# Mutating a minibinder against a terminase small subunit

The starting design is a 72-residue, three-helix minibinder lying against a largely helical surface of the terminase small subunit from Fastidiosibacteraceae.

Target sequence: MPTIIKGNIVTRQQAADTFGFDVITIDNWVRRGCPYVKKGGRGKAWSFNTADLFKWRLQEEAQRKANKYDDLQNGEELDLKIKIARLRLTDAQAENEEIKARLASSKAIDAEQLEHALAEVLGMMRNKLLGIPERVETTLVGETDKDVFKKILTAELKDAMYAACDGIDETLDKLTTGEQNND

Starting design: MSRRERLAAEQDRIAEEVADAFEGPSEQVQRNFAEAALHFAELLSLEPGPVPDLARDLAIRIAEKYEERRRR

The two are predicted to dock like this:
Amino acid sequence: MPTIIKGNIVTRQQAADTFGFDVITIDNWVRRGCPYVKKGGRGKAWSFNTADLFKWRLQEEAQRKANKYDDLQNGEELDLKIKIARLRLTDAQAENEEIKARLASSKAIDAEQLEHALAEVLGMMRNKLLGIPERVETTLVGETDKDVFKKILTAELKDAMYAACDGIDETLDKLTTGEQNND
Amino acid sequence: MSRRERLAAEQDRIAEEVADAFEGPSEQVQRNFAEAALHFAELLSLEPGPVPDLARDLAIRIAEKYEERRRR
């Protein structure tokens, strides 16, 4: 996936200088899977995108840190996964803002009507989610198998969130048919 | 603009309500739920659009609330 930050195309030496390392370190990164723009060797120069190098370094260091502290990893591993998920969502939301602007410009769907539909979907998810603790309490009493816990909780989340998909279909039908129906 | 901010505030409020409702179950159940929520958010990342993104955001907030309360 391309980065939101464009980055610059640099040589191997420039990459080393940019990140404060020796070129031998860059060579080691390539052996470990670091992305490049042009493969070098036999008289051909390597080229890299600095933004891709930065992203790869962050992911590589997160993996090394997790491996080094396996005994302490539960909280740190989850926190890292949450931060990555948030970052990826932020990127997706930026793309969706462009789509919403094009839809509003074309007047296919009013931006206010879309946000109202999203609020209705959110209320449906809330109602389903708030029911989960009571259901799992009765279902999981005495259950000690962690895989069964995860399966049941995942199924409950899926049910709660899929109600959103059904609700948006009905709301979009109302928007496209307008108030001309007996509504 | 202000409607979008209200939507985000409502998502945060819902995540807090869910976290409150899970205070009774054991720490392991709370952690398993947060991990399930994050797993579901990863599955939704394959579906572009504002509705899947809304559900992803809520699921991530649920996991975030668990992590915040665990660290205190």

Binder helix 1 runs along target Leu118, Leu122 and Arg126, helix 2 meets target Phe149 through Tyr162, and helix 3 reaches both target Leu78 through Asn96 and the patch around Met125. Every structure and binding outcome here is computed, with nothing measured. Each mutant is made from the working design, the best so far, and mutations always refer to the binder.

1. Which is predicted to bind more tightly, Gln11Tyr/Val29Arg/Asn32Ser or the starting design? The starting design, by far. Binder Gln11 originally rests on target Leu122, and Val29 and Asn32 on target Phe149. The mutant has no reliable pose, so the loss cannot be traced to one mutation.

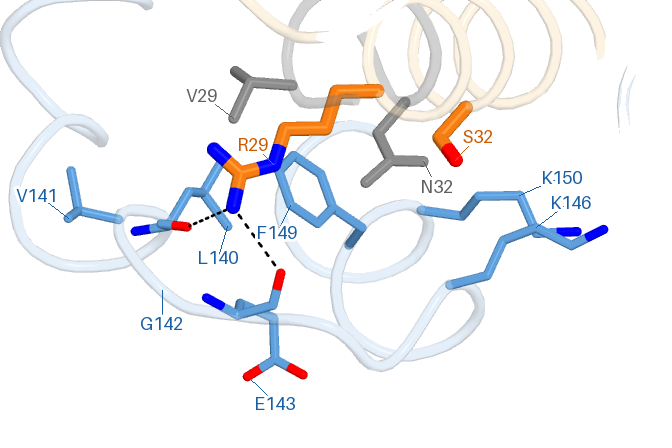
Val29Arg and Asn32Ser near target Lys146, Phe149 and Lys150, with old side chains gray, new ones orange and target residues blue. Here and below, any dashes link polar atoms that lie close in one sampled model; the discussion ignores those that don't recur across predictions.

2. Where does Arg3Thr/Ile14Asp land in predicted binding? Far below the working design. Binder Thr3 keeps target Glu115 and adds a hydrogen bond to Glu112. Asp14 forms a salt bridge with target Arg126 but gives up isoleucine's contact with Leu122, and binder Leu7 and Glu10 lose target Leu118 and Leu122. The polar gains probably cannot repay the lost packing.

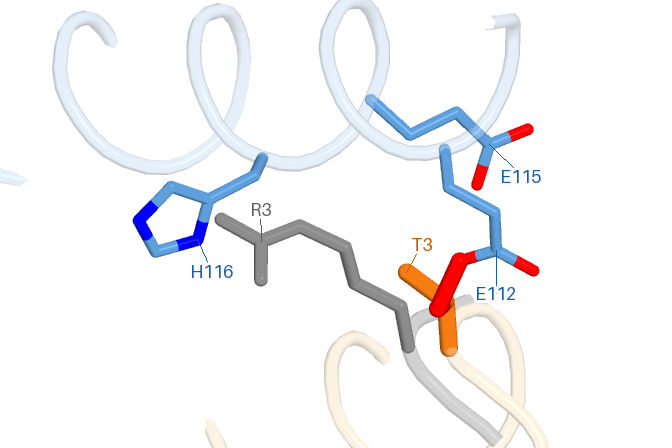
Arg3Thr beside target Glu112, Glu115 and His116.

3. Would Leu54Phe/Arg61Tyr be a predicted upgrade? No, a large downgrade. Binder Leu54 sits against target Leu118 and Leu122, while Arg61 lies near the like-charged target Arg86. Removing that repulsion should help in principle, but the mutant finds no dependable pose, perhaps because phenylalanine fits poorly at 54.

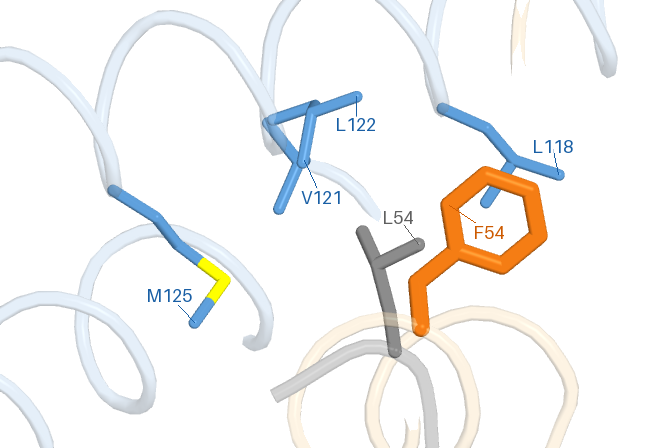
Leu54Phe among target Leu118, Val121, Leu122 and Met125.

4. What is the computed verdict on Pro50Asp/Val51Tyr? Strongly detrimental. Binder position 50 trades packing on target Leu118 for a salt bridge with Lys100. Tyr51 keeps valine's contact with target Ile168 and adds Leu118, Val121 and Leu172. These contacts look favorable and do not explain the drop.

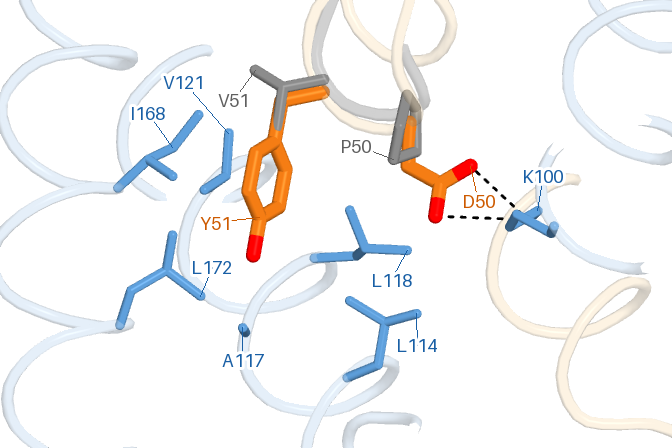
Pro50Asp and Val51Tyr near target Lys100, Leu118, Val121, Ile168 and Leu172.

5. Is Asn32Ile/Leu54Trp/Arg70Tyr predicted to raise affinity, reduce it or leave it alone? To reduce it sharply. Binder Asn32 originally touches target Phe149, and Arg70 only grazes target Gly75. No convincing pose emerges. A second aromatic replacing Leu54 against the target's leucines is suspicious, though the mutation is not isolated.

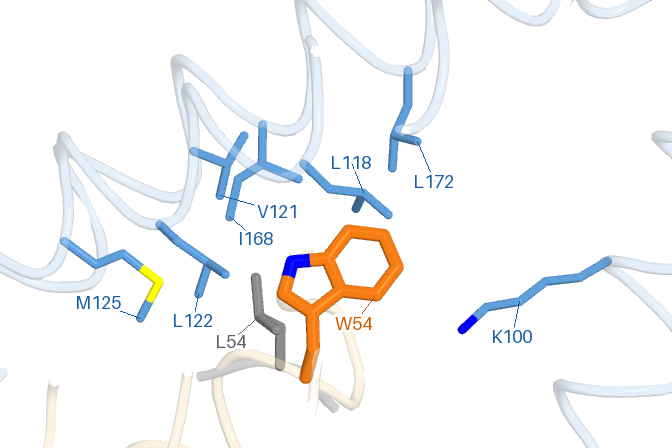
Leu54Trp near target Leu118, Val121, Leu122 and Met125.

6. Does Arg56Pro/Ile60Lys/Tyr66Phe or the working design bind more tightly in the model? The working design, by a wide margin. Binder Arg56 normally meets target Leu89, Ile60 meets Ala85, Arg86 and Leu89, and Tyr66 meets Leu78. The mutant cannot be placed reliably. Proline may disrupt helix 3, and lysine may be repelled by target Arg86.

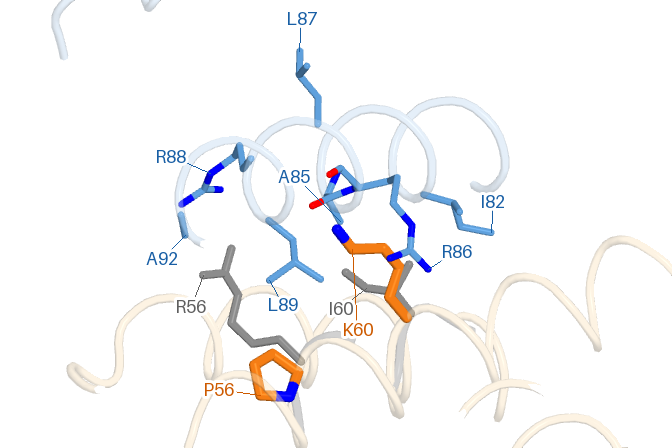
Arg56Pro and Ile60Lys near target Ala85, Arg86 and Leu89, with the mutant laid onto the earlier design's pose.

7. Where do the predictions put Leu54Tyr? Far below the working design. This mutation alone leaves no trustworthy pose. The hydrophobic space beside target Leu118 and Leu122 seems to suit leucine better than an aromatic ring, consistent with the phenylalanine and tryptophan mutants.

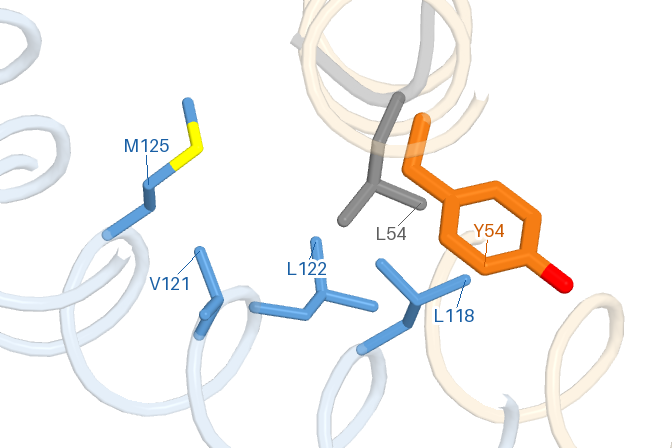
Leu54Tyr among target Leu118, Val121, Leu122 and Met125.

8. Suppose Ile14Trp/Asn32Ala/Asp53Ala is swapped in: is that an expected upgrade? No, a steep downgrade. Binder Ala32 retains target Phe149, but Ala53 loses target Leu89 and the hydrogen bond to Asn96. Trp14 keeps target Leu122 and Arg126 and adds Gly123. As with Asp14, binder Leu7 and Glu10 lose their leucine partners, suggesting that Ile14 helps seat helix 1.

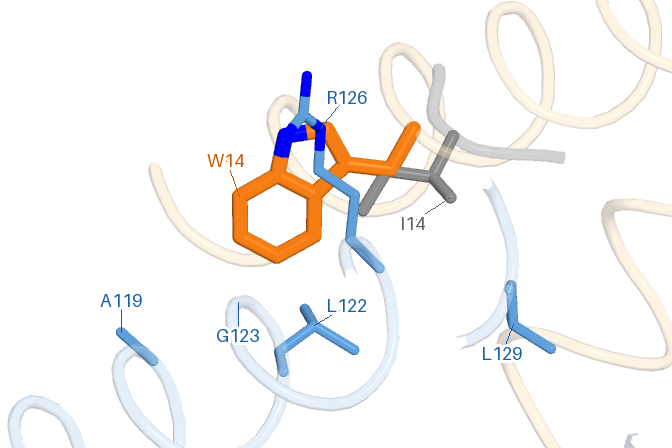
Ile14Trp beside target Leu122, Gly123 and Arg126.

9. How is Ala59Leu judged? Beneficial for predicted binding, and it becomes the working design. Alanine only brushes target Met161, and leucine only brushes Leu157. Elsewhere, binder Arg6 gains a salt bridge with target Glu115 and Pro50 loses target Leu118. Leucine may fill spare hydrophobic space, but the contacts do not clearly account for the gain.

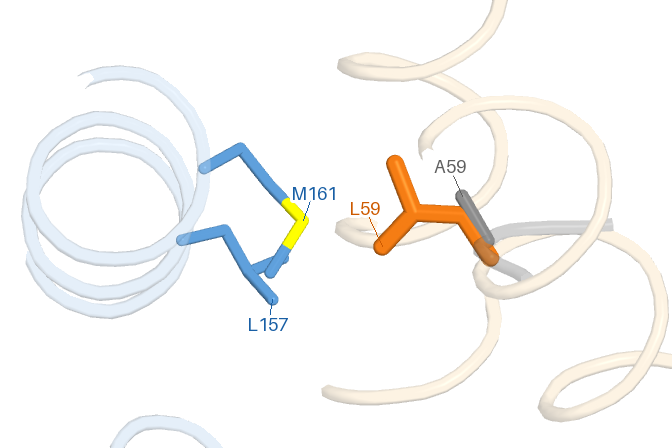
Ala59Leu near target Leu157 and Met161.

10. How should the predicted effect of Ala34Glu/Tyr66Trp on affinity be classed? Neutral, so it is not kept. Binder Glu34 leans on target Leu78, which alanine hardly reached, while Trp66 loses tyrosine's hold on that residue. The two changes may offset each other.

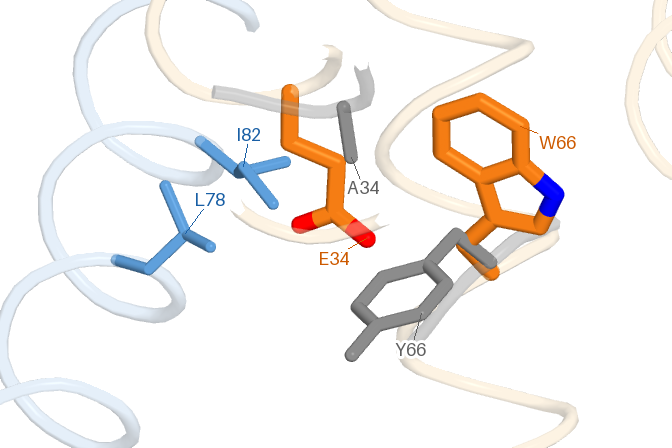
Ala34Glu and Tyr66Trp near target Leu78 and Ile82.

11. Which is modelled as the tighter binder, Phe33Met or the working design? Neither; they look equivalent, and Phe33 stays. The ring spans target Ile132, Leu153 and Leu157, whereas methionine retains only Leu153. A flexible hydrophobic side chain apparently suffices here.

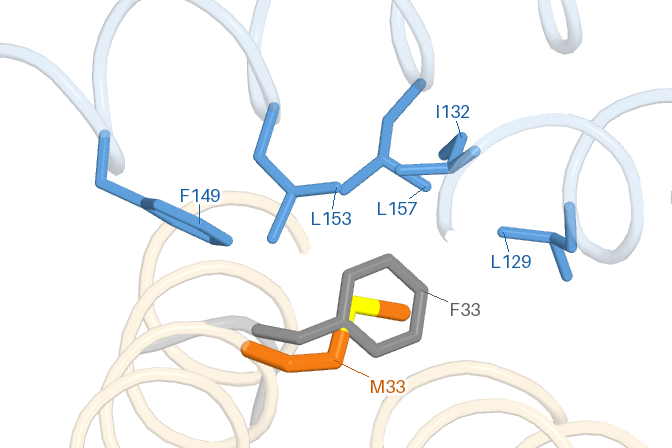
Phe33Met near target Ile132, Leu153 and Leu157.

12. Where does Ile60Gln fall in predicted binding? Far below the working design. Isoleucine nestles against target Ala85, Arg86 and Leu89, but glutamine makes no lasting contact. The pose shifts, and binder Leu38 loses target Lys81 and Ile82. Ile60 appears to be a hydrophobic anchor, which also fits the Lys60 mutant.

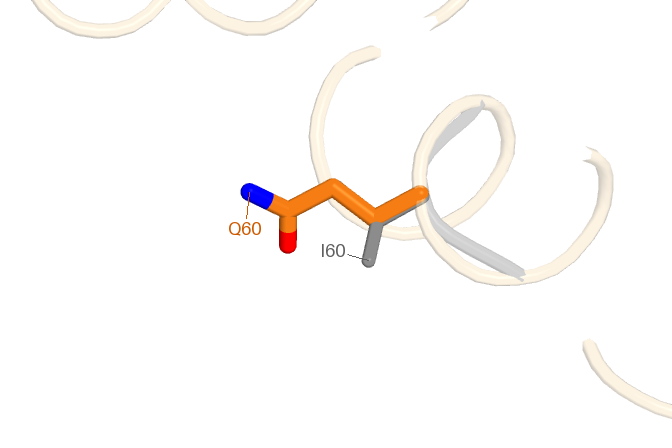
Ile60Gln, with the old binder laid onto the new pose and no target residue close enough to draw.

13. Would Arg70Gln be an upgrade in the model? No, more of a wash, and it is set aside. Neither side chain contacts the target steadily, so this position probably contributes little.

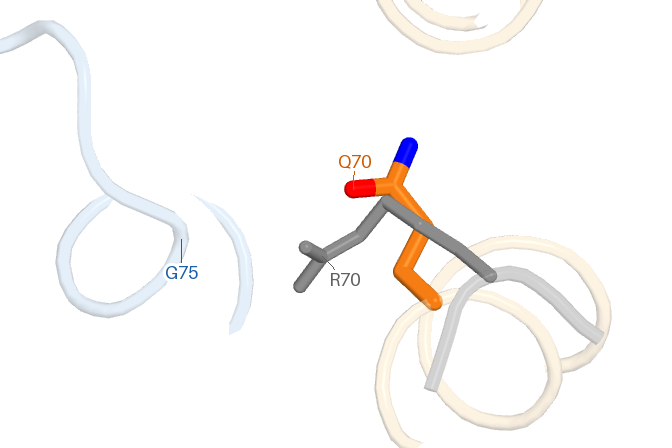
Arg70Gln near target Gly75.

14. What is the predicted verdict on Glu17Trp/Glu47Tyr/Leu54Ala? Highly detrimental. The mutant removes binder Glu17's salt bridge with target Arg126, replaces Glu47 at the fringe of target Tyr162, and shrinks Leu54, which now packs against target Leu118, Val121 and Leu122. No credible pose results. Alanine may leave a cavity, though the other mutations could share the blame.

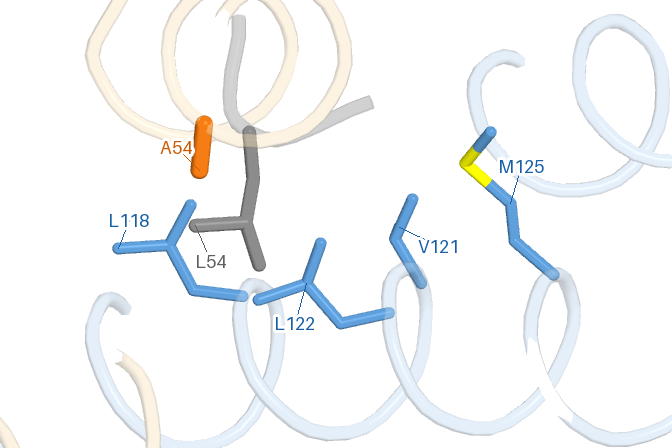
Leu54Ala among target Leu118, Val121, Leu122 and Met125.

15. Is Gln11Asp/Pro25Leu/Val29Thr computed to be affinity-enhancing, affinity-reducing or neutral? Neutral, and it is not carried forward. Binder Asp11 still touches target Leu122, and Leu25 adds target Pro133 to proline's contact with Glu137. Thr29 only skims target Phe149, where valine packed. Small gains and losses may cancel.

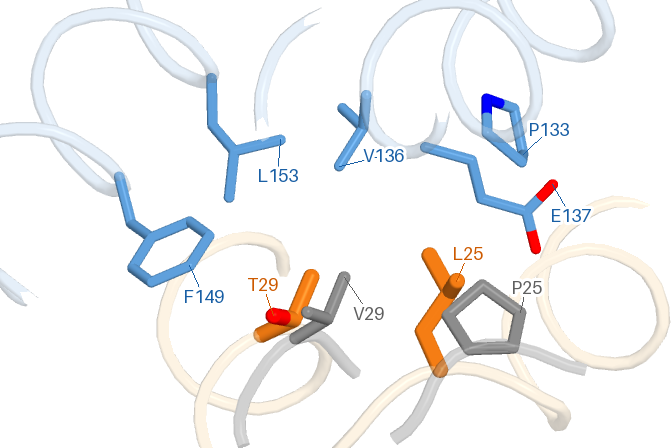
Pro25Leu and Val29Thr near target Pro133, Glu137 and Phe149.

16. Which is expected to bind more tightly, Leu43Pro/Asp53Val/Glu67Leu or the working design? The mutant, which becomes the working design. Binder position 43 has no steady target contact either way. Val53 packs on target Asn96 instead of hydrogen bonding to it, and loses Leu89. Leu67 keeps glutamate's contacts with target Asp79 and Ile82 while removing a negative charge beside Asp79. That relief is a plausible cause, though it is not tested alone.

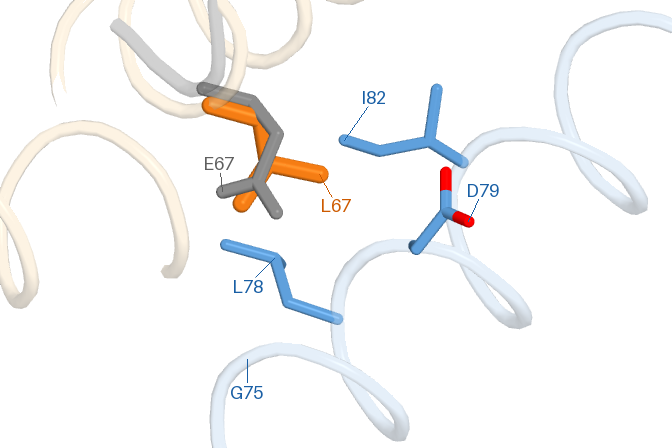
Glu67Leu beside target Leu78, Asp79 and Ile82.

17. Where does Asn32Arg/Phe40Leu land in predicted binding? Above the working design, so it is kept. Binder Arg32 retains target Phe149 and reaches Lys146, presumably using its long aliphatic stem. Leu40 keeps target Leu157, Lys158 and Met161 but releases Tyr162. Binder Gln28 also gains target Phe149, and Ile62 gains target Leu129. Neither mutation can take the credit alone.

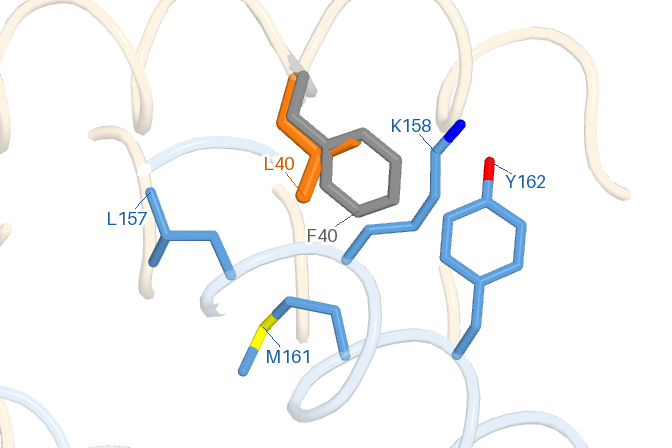
Phe40Leu near target Leu157, Lys158, Met161 and Tyr162.

The best design carries Asn32Arg/Phe40Leu/Leu43Pro/Asp53Val/Ala59Leu/Glu67Leu. It has a confidently modelled interface and is predicted to bind far better than the start.

Final design: MSRRERLAAEQDRIAEEVADAFEGPSEQVQRRFAEAALHLAEPLSLEPGPVPVLARDLLIRIAEKYLERRRR

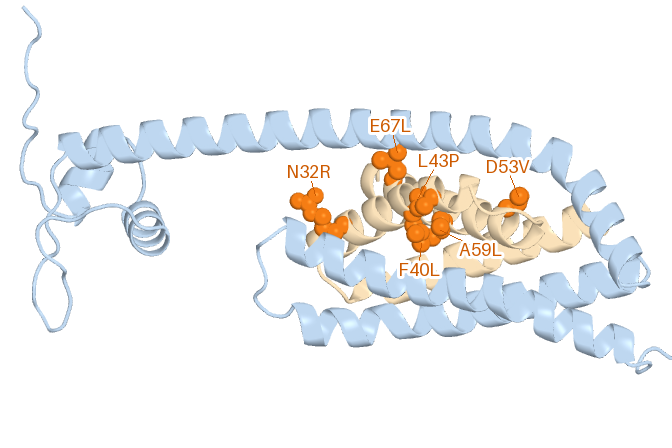
The final complex, with the target pale blue, the binder pale orange and side chains that differ from the start as orange spheres.

For this target, the predictions favor aliphatic side chains of fitting size at the core of the interface. The clearest cases are binder Leu54 against target Leu118 and Leu122, Ile60 against target Ala85, Arg86 and Leu89, and Leu59 near target Met161. Binder Ile14 on target Leu122 and Arg126 also looks worth preserving, while position 33 accepts phenylalanine or methionine.

With the caveat that they arrive in groups, the predictions also favor binder Leu67 beside target Asp79, Val53 on target Asn96, Arg32 along target Phe149 and Leu40 on target Leu157 and Met161. Salt bridges persist from binder Glu17 to target Arg126, Asp57 and Glu64 to target Arg86, and Arg71 to target Asp79. The changes to avoid are aromatics, and possibly alanine, at binder position 54, polar residues at 60, and probably any trade of hydrophobic packing for a new salt bridge.